Scientist: A histidine sits among acidic and aromatic side chains on a helical face of ComN, a post-transcriptional regulator from Bacillus subtilis. What does this target want from an antibody Fv?

The target is: MEKHPADLYKDHVRPFLYSKLEEFKILGYDDVELESLWSYLTDKKWKKKTELSIYELASDILSVKIGEFMNYATVESFKTSNWLGSEEGQEALEELLR

The starting design is: VH: EVQLVQSGAEVKKPGESLKISCKGSGYTFTDYSIGWVRQMPGKGLEWMGDINPGDSLSYYSEKFKVQVTISADKSISTAYLQWSSLKASDTAMYYCARVHPRSFNSLDYWGQGTLVTVSS VL: DIVMTQTPLSLSVTPGQPASISCRSSQSLSLLDGMTFLHWYLQKPGQSPQLLIYEVSNRFEGVPDRFSGSGSGTDFTLKISRVEAEDVGVYYCMQTIQLPYTFGQGTKVEIK

Structure prediction before any mutation:
Amino acid sequence: MEKHPADLYKDHVRPFLYSKLEEFKILGYDDVELESLWSYLTDKKWKKKTELSIYELASDILSVKIGEFMNYATVESFKTSNWLGSEEGQEALEELLR
Amino acid sequence: EVQLVQSGAEVKKPGESLKISCKGSGYTFTDYSIGWVRQMPGKGLEWMGDINPGDSLSYYSEKFKVQVTISADKSISTAYLQWSSLKASDTAMYYCARVHPRSFNSLDYWGQGTLVTVSS
Amino acid sequence: DIVMTQTPLSLSVTPGQPASISCRSSQSLSLLDGMTFLHWYLQKPGQSPQLLIYEVSNRFEGVPDRFSGSGSGTDFTLKISRVEAEDVGVYYCMQTIQLPYTFGQGTKVEIK
């Protein structure tokens, strides 16, 4: 598992993560895992983030849009399957990343 | 029943090392962070830092960053607070407390406290 | 660091009378969605602190309903509708919106 500077604060911002997961549930996405949301934040939203404050982390967490998160989650699920190695999988991945 | 049980009172001299413990029971230890709080004689409460026993990541308040080490042994559900060289100004009551993320990181259960007395 | 200021620092109350403790923070403890990271503890004489109220107004399990909390932003209040002998001790507010977590300096409640 890759380490990110924000990992030190994961427990400190966990209340905000739970709040976002509840928002997703209200929008009809009740299978979202906390770890998947965290991976989205560290891989995409905070990829180059080097200065960290709890206020900024909390604000970023609360501002996550379901559509952007779901695009990320879909791409990640394709990366872990044999389907990704097929021509069809490569074309689908390119389309999602566009 | 959630319980945090701390090690007993300590009387030490300046320069000595010390490691005090906080054992959690009645819950899944690795699901909650443990915080350490100092109370100097006749004074209020100060946040020293915390640890996630699941990944062993520790946070230290700047005031305590080089003064103490916070650690945990999840195999025995125990968190530790440790000094390599005690000073008389370390004389205080030390509490461990469980951080509850669904209660907005409030401290829902506290240990009974460990009194540390450092004197010549 | 967020400074938490409590007033009064000491309060002497006749049994059965109300008590009110104020806590003010140097920065807002509330986010735009209303989540507010302010909690109250009671430390009875010779005991560990115990959680009374979390997130402004939620009573922790076993806490009598004579305790109530209110406030938002930077101004918070703990009220005891009728003080009893078992309520004596030092009350602390605490913020958990920003590291390091900080406590108020405490309000000692005594029976006169």

Colleague: Every structure and binding effect here is computed from models of the complex, not measured. Binder residues carry VH or VL, the others belong to ComN, and numbering runs sequentially along each chain rather than by an antibody scheme. Each mutant is compared with the template, the best design so far.

Scientist: Is VH Phe104 to His, with VL Leu31 to Ile and VL Ile97 to Leu, likely to harm binding?

Colleague: Yes, it is predicted to be harmful. It makes a CDR-H3 ring more polar and shifts the branching of two VL side chains. Neither the start nor this mutant docks reliably, so contacts cannot explain the loss.

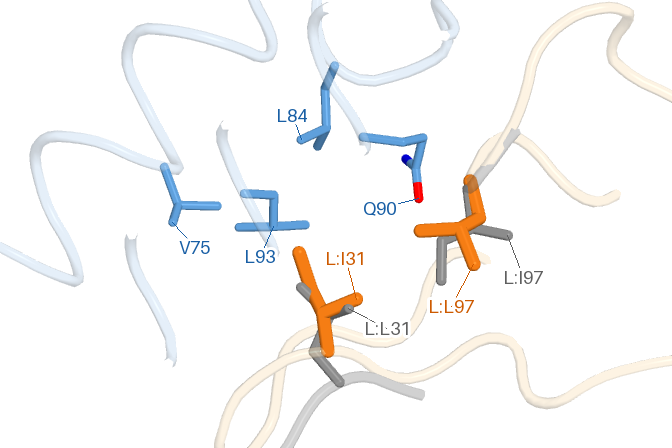
VL Leu31 to Ile and VL Ile97 to Leu near ComN Val75, Leu84 and Leu93, with the template overlaid on the mutant's pose, old side chains gray, new ones orange and target residues blue. The close-ups each come from a single predicted structure, whose polar contacts are dashed; some don't hold up in repeat predictions, and the text doesn't count them.

Scientist: Do VH Arg102 to Leu, VL Met35 to Val and VL Leu99 to Ile make a weaker or stronger partner?

Colleague: Weaker, the models suggest. CDR-H3 loses a charge and VL gains two beta-branched residues, but again there is no dependable interface to interpret. The start remains the template.

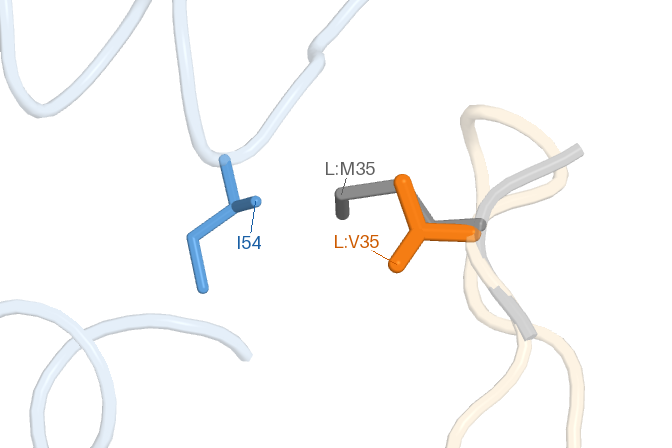
VL Met35 to Val, overlaid on the mutant's pose near ComN Ile54.

Scientist: Does a mutant with VH Asp55 to Glu and VH Pro101 to Phe lose affinity?

Colleague: No, it gains predicted affinity and becomes the template. A well-defined complex appears, with VH Phe101 in CDR-H3 lying against Asp11, Arg14 and Tyr18. In CDR-H2, VH Glu55 forms a salt bridge with Lys10, though it also nears the like-charged Glu35. An aromatic ring suits arginine and tyrosine neighbours, and glutamate reaches farther than aspartate, so either mutation could contribute.

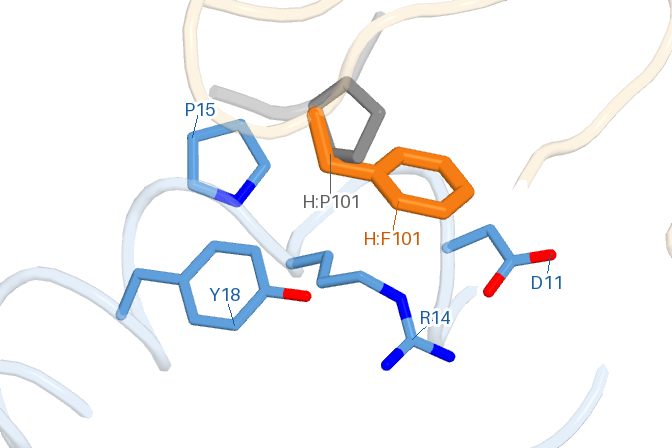
VH Pro101 to Phe beside ComN Asp11, Arg14, Pro15 and Tyr18.

Scientist: Are VH Leu57 to Ile, VL Leu31 to Phe and VL Ile97 to Leu harmful or helpful to the complex?

Colleague: Helpful, by prediction, and all three carry forward. VH Leu57 only grazes Asp7, whereas isoleucine rests on Asp7 and Leu8. In CDR-L1, VL Phe31 keeps leucine's contacts with Phe16 and Tyr55 and adds Ala58, Ser59 and Leu62, plausibly covering this largely nonpolar patch better. VL Asp33 also meets Leu62. In CDR-L3, VL residue 97 trades its contact with Tyr55 for light touches on Phe16 and Ile54.

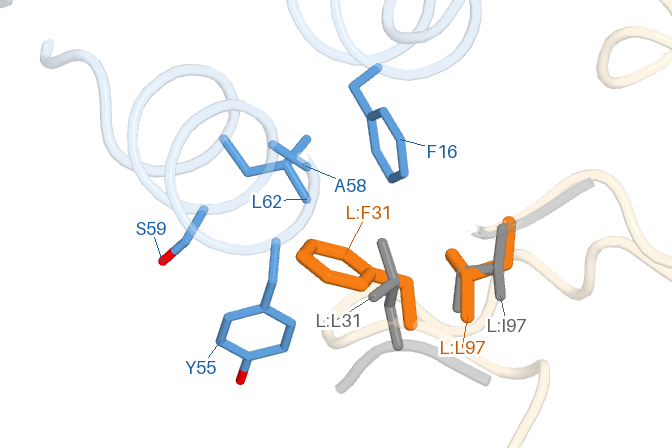
VL Leu31 to Phe and VL Ile97 to Leu with ComN Phe16, Tyr55, Ala58, Ser59 and Leu62.

Scientist: Are VH Asn52 to Lys, VH Asn105 to His and VL Leu99 to His likely to hurt binding?

Colleague: Yes, the predicted harm is large, and the binder has no clear placement. In the template, VH Asn52 hydrogen-bonds to Asp11, VH Asn105 bonds to the backbone of Asp11 and His12, and VL Leu99 nestles against Tyr9, His12 and Ile54. Bulkier replacements for the asparagines may spoil that bonding geometry, even though lysine complements Asp11 in charge.

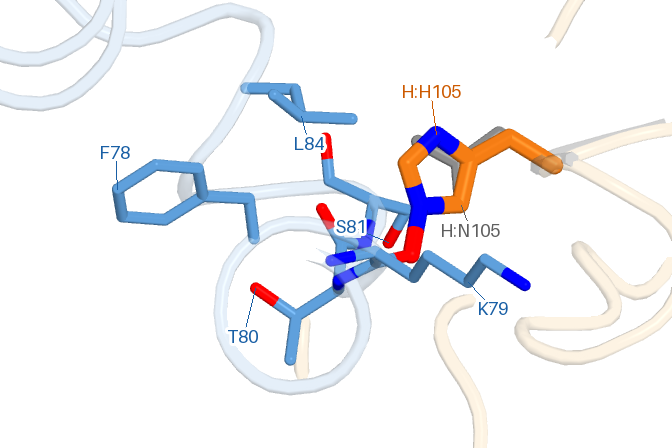
VH Asn105 to His, overlaid on the mutant's pose near ComN Phe78, Lys79 and Thr80.

Scientist: With VH Tyr59 to Ser, VH Phe101 to Asn and VL Leu97 to Val, is the Fv a weaker or stronger partner?

Colleague: Much weaker, it appears from the models, with no settled docking. The rings that cover His12 and the Arg14 and Tyr18 patch both give way to small polar groups. That probably matters more than shortening the lightly engaged VL Leu97.

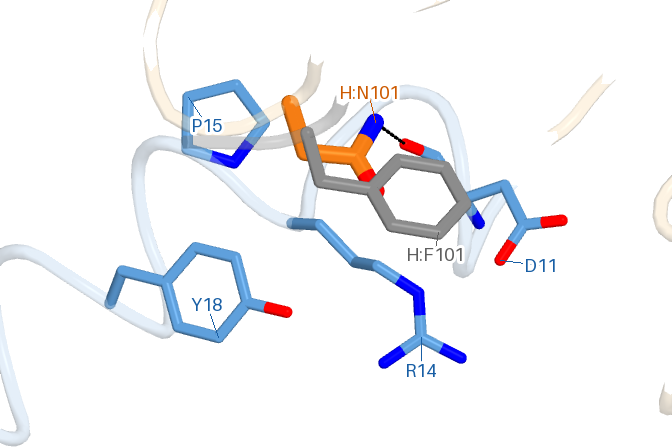
VH Phe101 to Asn with ComN Asp11, Arg14, Pro15 and Tyr18.

Scientist: Is affinity lost with VH Ser33 to Gly, VH Asn52 to Tyr and VH Glu55 to Lys?

Colleague: Yes, predicted affinity falls sharply and the pose becomes uncertain. VH Ser33 in CDR-H1 and VH Asn52 both hydrogen-bond to Asp11, and both are replaced. VH Glu55 pairs with Lys10 and Arg14 in this template, so lysine there would presumably be repelled.

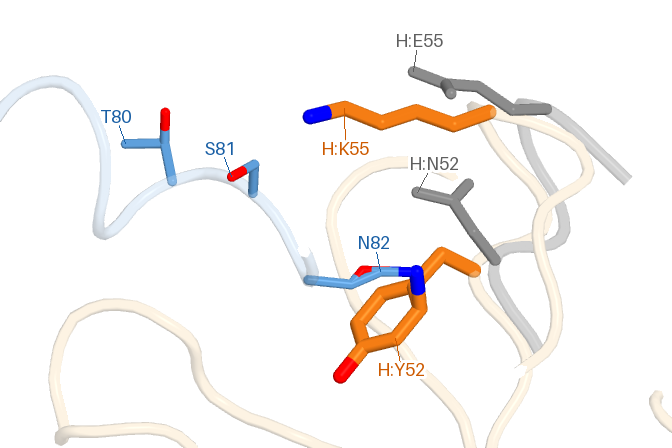
VH Glu55 to Lys and VH Asn52 to Tyr, overlaid on the mutant's pose near ComN Thr80, Ser81 and Asn82.

Scientist: Do VH Ile57 to His, VH Ser58 to Leu and VH Phe104 to Trp harm or help the complex?

Colleague: They harm it in the prediction, though it stays well defined. VH His57 skims several residues instead of resting on Asp7 and Leu8, while VH residue 58 still only brushes Leu8. VH Trp104 sits more firmly on Pro15 and some contacts form elsewhere, but VH Ser33 loses its bond to Asp11 and VL Met35 leaves Ser19. The losses seem to outweigh the gains.

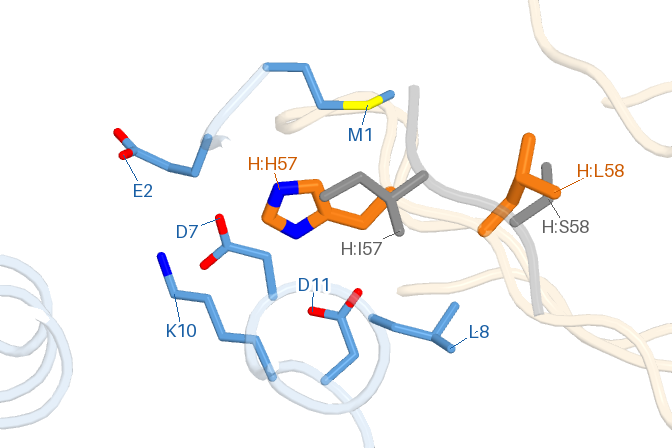
VH Ile57 to His and VH Ser58 to Leu with ComN Asp7, Leu8, Lys10 and Asp11.

Scientist: Is VH Phe101 to Gly, with VL Phe31 to Leu, likely to be harmful?

Colleague: Yes, binding is expected to weaken, and no trustworthy pose emerges. Glycine leaves no side chain for Arg14 and Tyr18, and leucine offers less surface to the patch around Phe16. An earlier template docks with VL Leu31, so the glycine is the likelier reason for the uncertain docking.

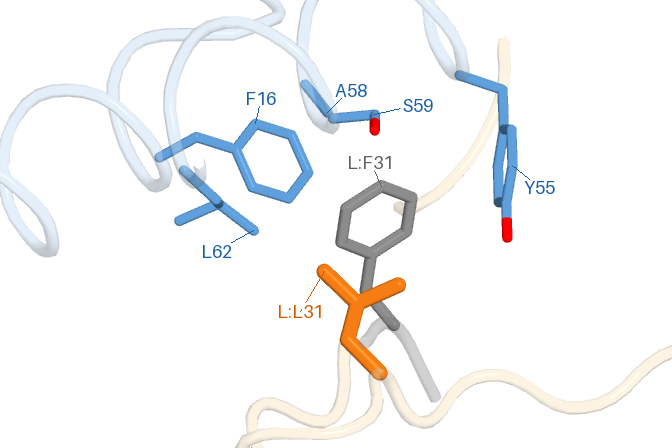
VL Phe31 to Leu with ComN Phe16, Tyr55 and Leu62.

Scientist: Is the mutant with VL Asp33 to Met and VL Met35 to Tyr a weaker or stronger partner?

Colleague: Far weaker, as modelled, and without a definite position. In the template, VL Asp33 touches Leu62 and VL Met35 fits against Phe16 and Ser19. A rigid tyrosine may not fit where flexible methionine does, though its effect cannot be separated from its neighbour's.

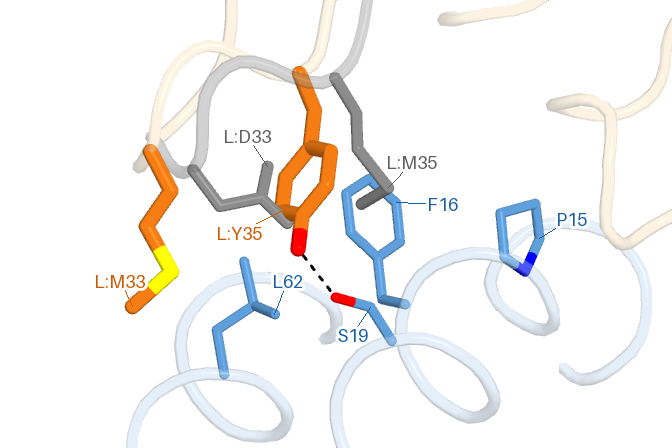
VL Met35 to Tyr and VL Asp33 to Met with ComN Pro15, Phe16, Ser19 and Leu62.

Scientist: Do VH Arg102 to Pro, VL Leu32 to Gly and VL Met35 to Val cost affinity?

Colleague: Yes, much of the predicted affinity goes, along with any reliable pose. VH Arg102 lies on Tyr18, and proline would remove that reach while constraining CDR-H3. Valine may be too short to span Phe16 and Ser19. VL Leu32 has only glancing contacts with Tyr55 and Ser59 to lose.

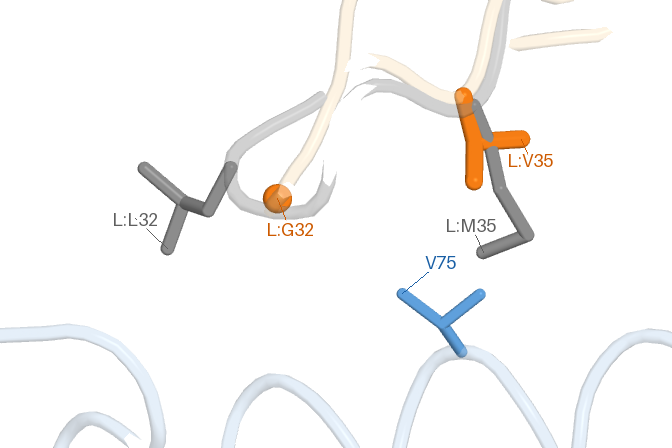
VL Met35 to Val and VL Leu32 to Gly, overlaid on the mutant's pose near ComN Val75.

Scientist: Is VH Phe101 to Glu, together with VL Met35 to Asn, harmful or helpful?

Colleague: Very harmful in the models, which leave the docking unresolved. Two hydrophobic contact residues turn polar. Glutamate would bring negative charge beside Asp11, and asparagine is probably a poor match for the ring of Phe16.

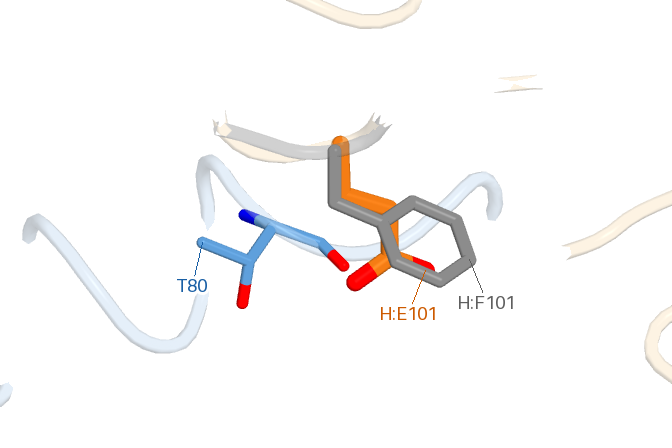
VH Phe101 to Glu, overlaid on the mutant's pose near ComN Thr80.

Scientist: Is pairing VH Arg102 to Pro with VL Phe31 to Leu likely to damage binding?

Colleague: Yes, severe damage is predicted, with no convincing pose. The mutant gives up the arginine on Tyr18 and the ring spanning Phe16 to Leu62. Both mutants with this proline fare badly, which casts suspicion on it, although neither tests it alone.

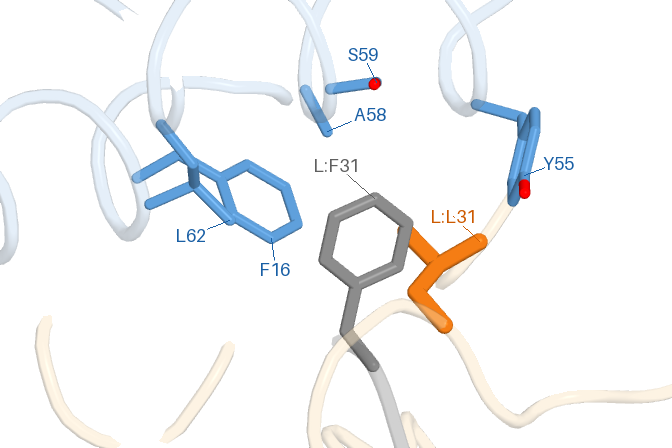
VL Phe31 to Leu among ComN Phe16, Tyr55, Ala58, Ser59 and Leu62.

Scientist: Do VH Phe101 to Trp and VL Phe31 to Met give a weaker or stronger partner?

Colleague: Apparently neither: predicted binding is about the same, and the template stays. VH Trp101 keeps Arg14 and Tyr18 and exchanges Asp11 for Pro15, while VL Met31 holds all of phenylalanine's partners except Ser59. VH Glu55 parts from both Lys10 and Glu35, and VH Ile57 from Asp7. Both mutated positions seem to tolerate another large hydrophobic side chain.

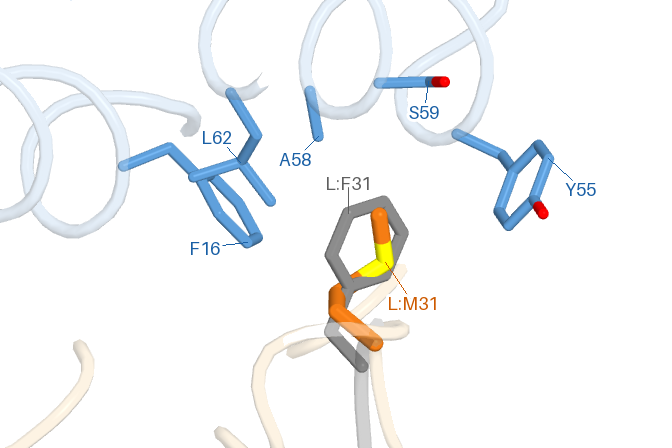
VL Phe31 to Met with ComN Phe16, Tyr55, Ala58 and Leu62.

Scientist: Does the mutant with VH Ser58 to Ala, VH Phe104 to Leu and VL Leu32 to Gly lose affinity?

Colleague: No, it makes a large predicted gain and becomes the template. VH Leu104 settles onto Pro15, which phenylalanine only grazes, while VH Ala58 brushes Leu8 as serine does. VL residue 32 shifts its faint contact from Tyr55 and Ser59 to Leu62, which VL Asp33 leaves. Tyr55 gains a hydrogen bond from VL Gln27 and packing from VL Leu97. Glycine may let CDR-L1 rearrange, but it also occurs in an earlier, much poorer mutant, and no single mutation can take the credit.

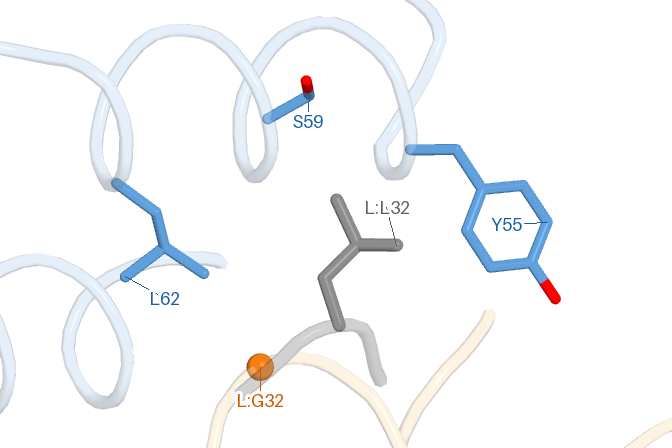
VL Leu32 to Gly near ComN Tyr55, Ser59 and Leu62.

Scientist: Are VH Ser106 to Ala and VL Asp33 to Asn harmful or helpful?

Colleague: Neither; the prediction is roughly neutral, and the template is unchanged. Neither position touches ComN consistently, before or after. VL Gln27 and VL Leu97 lose their hold on Tyr55, which suggests that those contacts are dispensable.

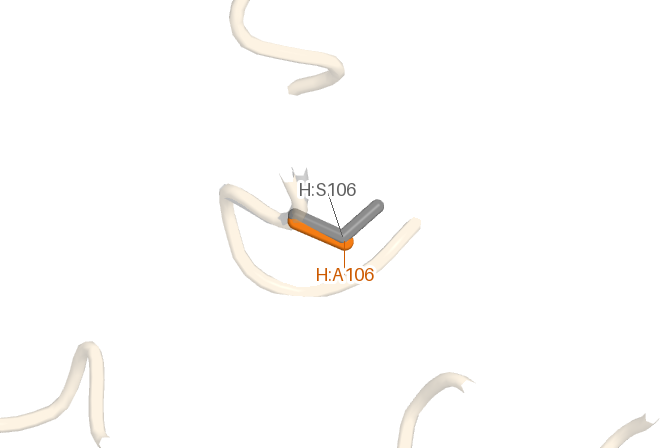
VH Ser106 to Ala, with no target residue near enough to draw.

Scientist: Are VH Arg102 to Tyr, VH Asn105 to Arg and VL Phe31 to Tyr likely to harm binding?

Colleague: Yes, heavy harm is predicted, and the binder's placement is unclear. Arginine may be too long for the spot where VH Asn105 meets Pro15 and the target backbone. VL Tyr31 would push a hydroxyl into a mostly nonpolar patch, and Tyr18 loses its arginine partner. Any of these could be responsible.

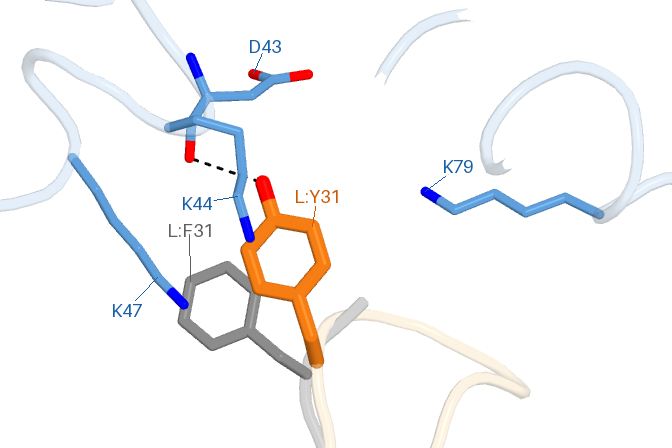
VL Phe31 to Tyr, overlaid on the mutant's pose near ComN Asp43, Lys44, Lys47 and Lys79.

Scientist: Does VL Asp33 to Asn, with VL Thr96 to Ser, make a weaker or stronger partner?

Colleague: Slightly stronger, it appears from the prediction, and both are kept. Neither position has a lasting target contact in either form, and VH Glu55 loses its salt bridge with Lys10. The contacts do not explain this small gain.

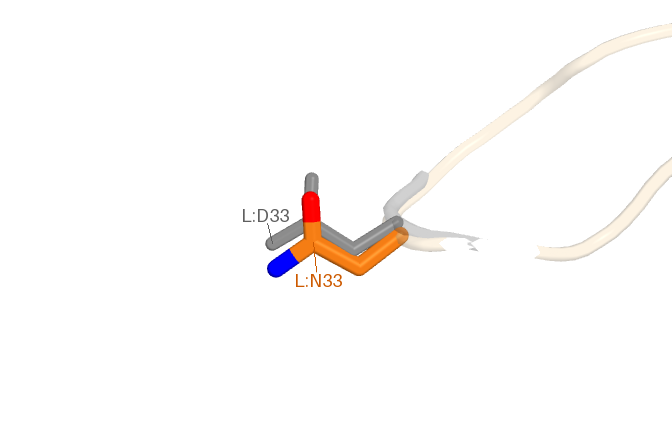
VL Asp33 to Asn, with no target residue close enough to show.

Scientist: Which design is best overall?

Colleague: That mutant, which is predicted to bind far better than the start, through a well-defined interface. It carries Glu55, Ile57, Ala58, Phe101 and Leu104 in VH, and Phe31, Gly32, Asn33, Ser96 and Leu97 in VL.

Its sequence is: VH: EVQLVQSGAEVKKPGESLKISCKGSGYTFTDYSIGWVRQMPGKGLEWMGDINPGESIAYYSEKFKVQVTISADKSISTAYLQWSSLKASDTAMYYCARVHFRSLNSLDYWGQGTLVTVSS VL: DIVMTQTPLSLSVTPGQPASISCRSSQSLSFGNGMTFLHWYLQKPGQSPQLLIYEVSNRFEGVPDRFSGSGSGTDFTLKISRVEAEDVGVYYCMQSLQLPYTFGQGTKVEIK

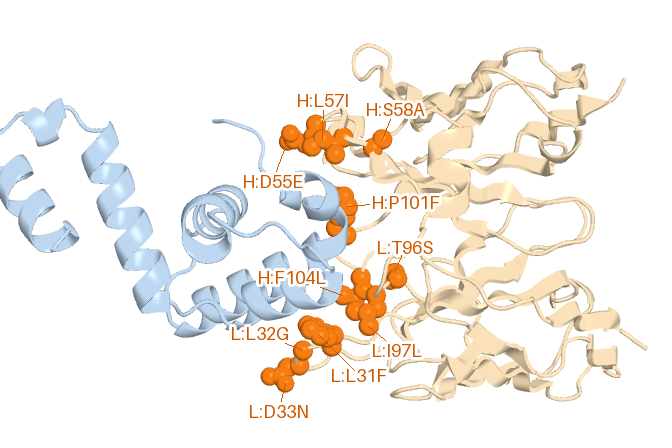
The whole final complex, with ComN pale blue, the binder pale orange and side chains that differ from the start as orange spheres.

Scientist: So what does ComN want from a binder?

Colleague: The predictions favor compact hydrogen-bonding groups around Asp11 and His12. VH Ser33 and VH Asn52 bond to Asp11, and VH Asn105 to its backbone. VH Asp50 bonds to His12, which VH Tyr59 and VL Leu99 flank.

Around that centre they favor hydrophobic cover: phenylalanine or tryptophan at VH 101 for Arg14 and Tyr18, supported by VH Arg102, and phenylalanine or methionine at VL 31 for Phe16, Tyr55 and Leu62. VL Met35 and VL Phe37 add to the cover on Phe16, while aliphatic VH Leu104 and VH Ile57 suit Pro15 and Leu8 respectively.

Because the mutations come in groups, the warnings are inferences. The models disfavor small or polar residues at VH 101, proline at VH 102, lysine at VH 55, the replacements tried for VL Met35, and bulky side chains in place of the asparagines that hold Asp11.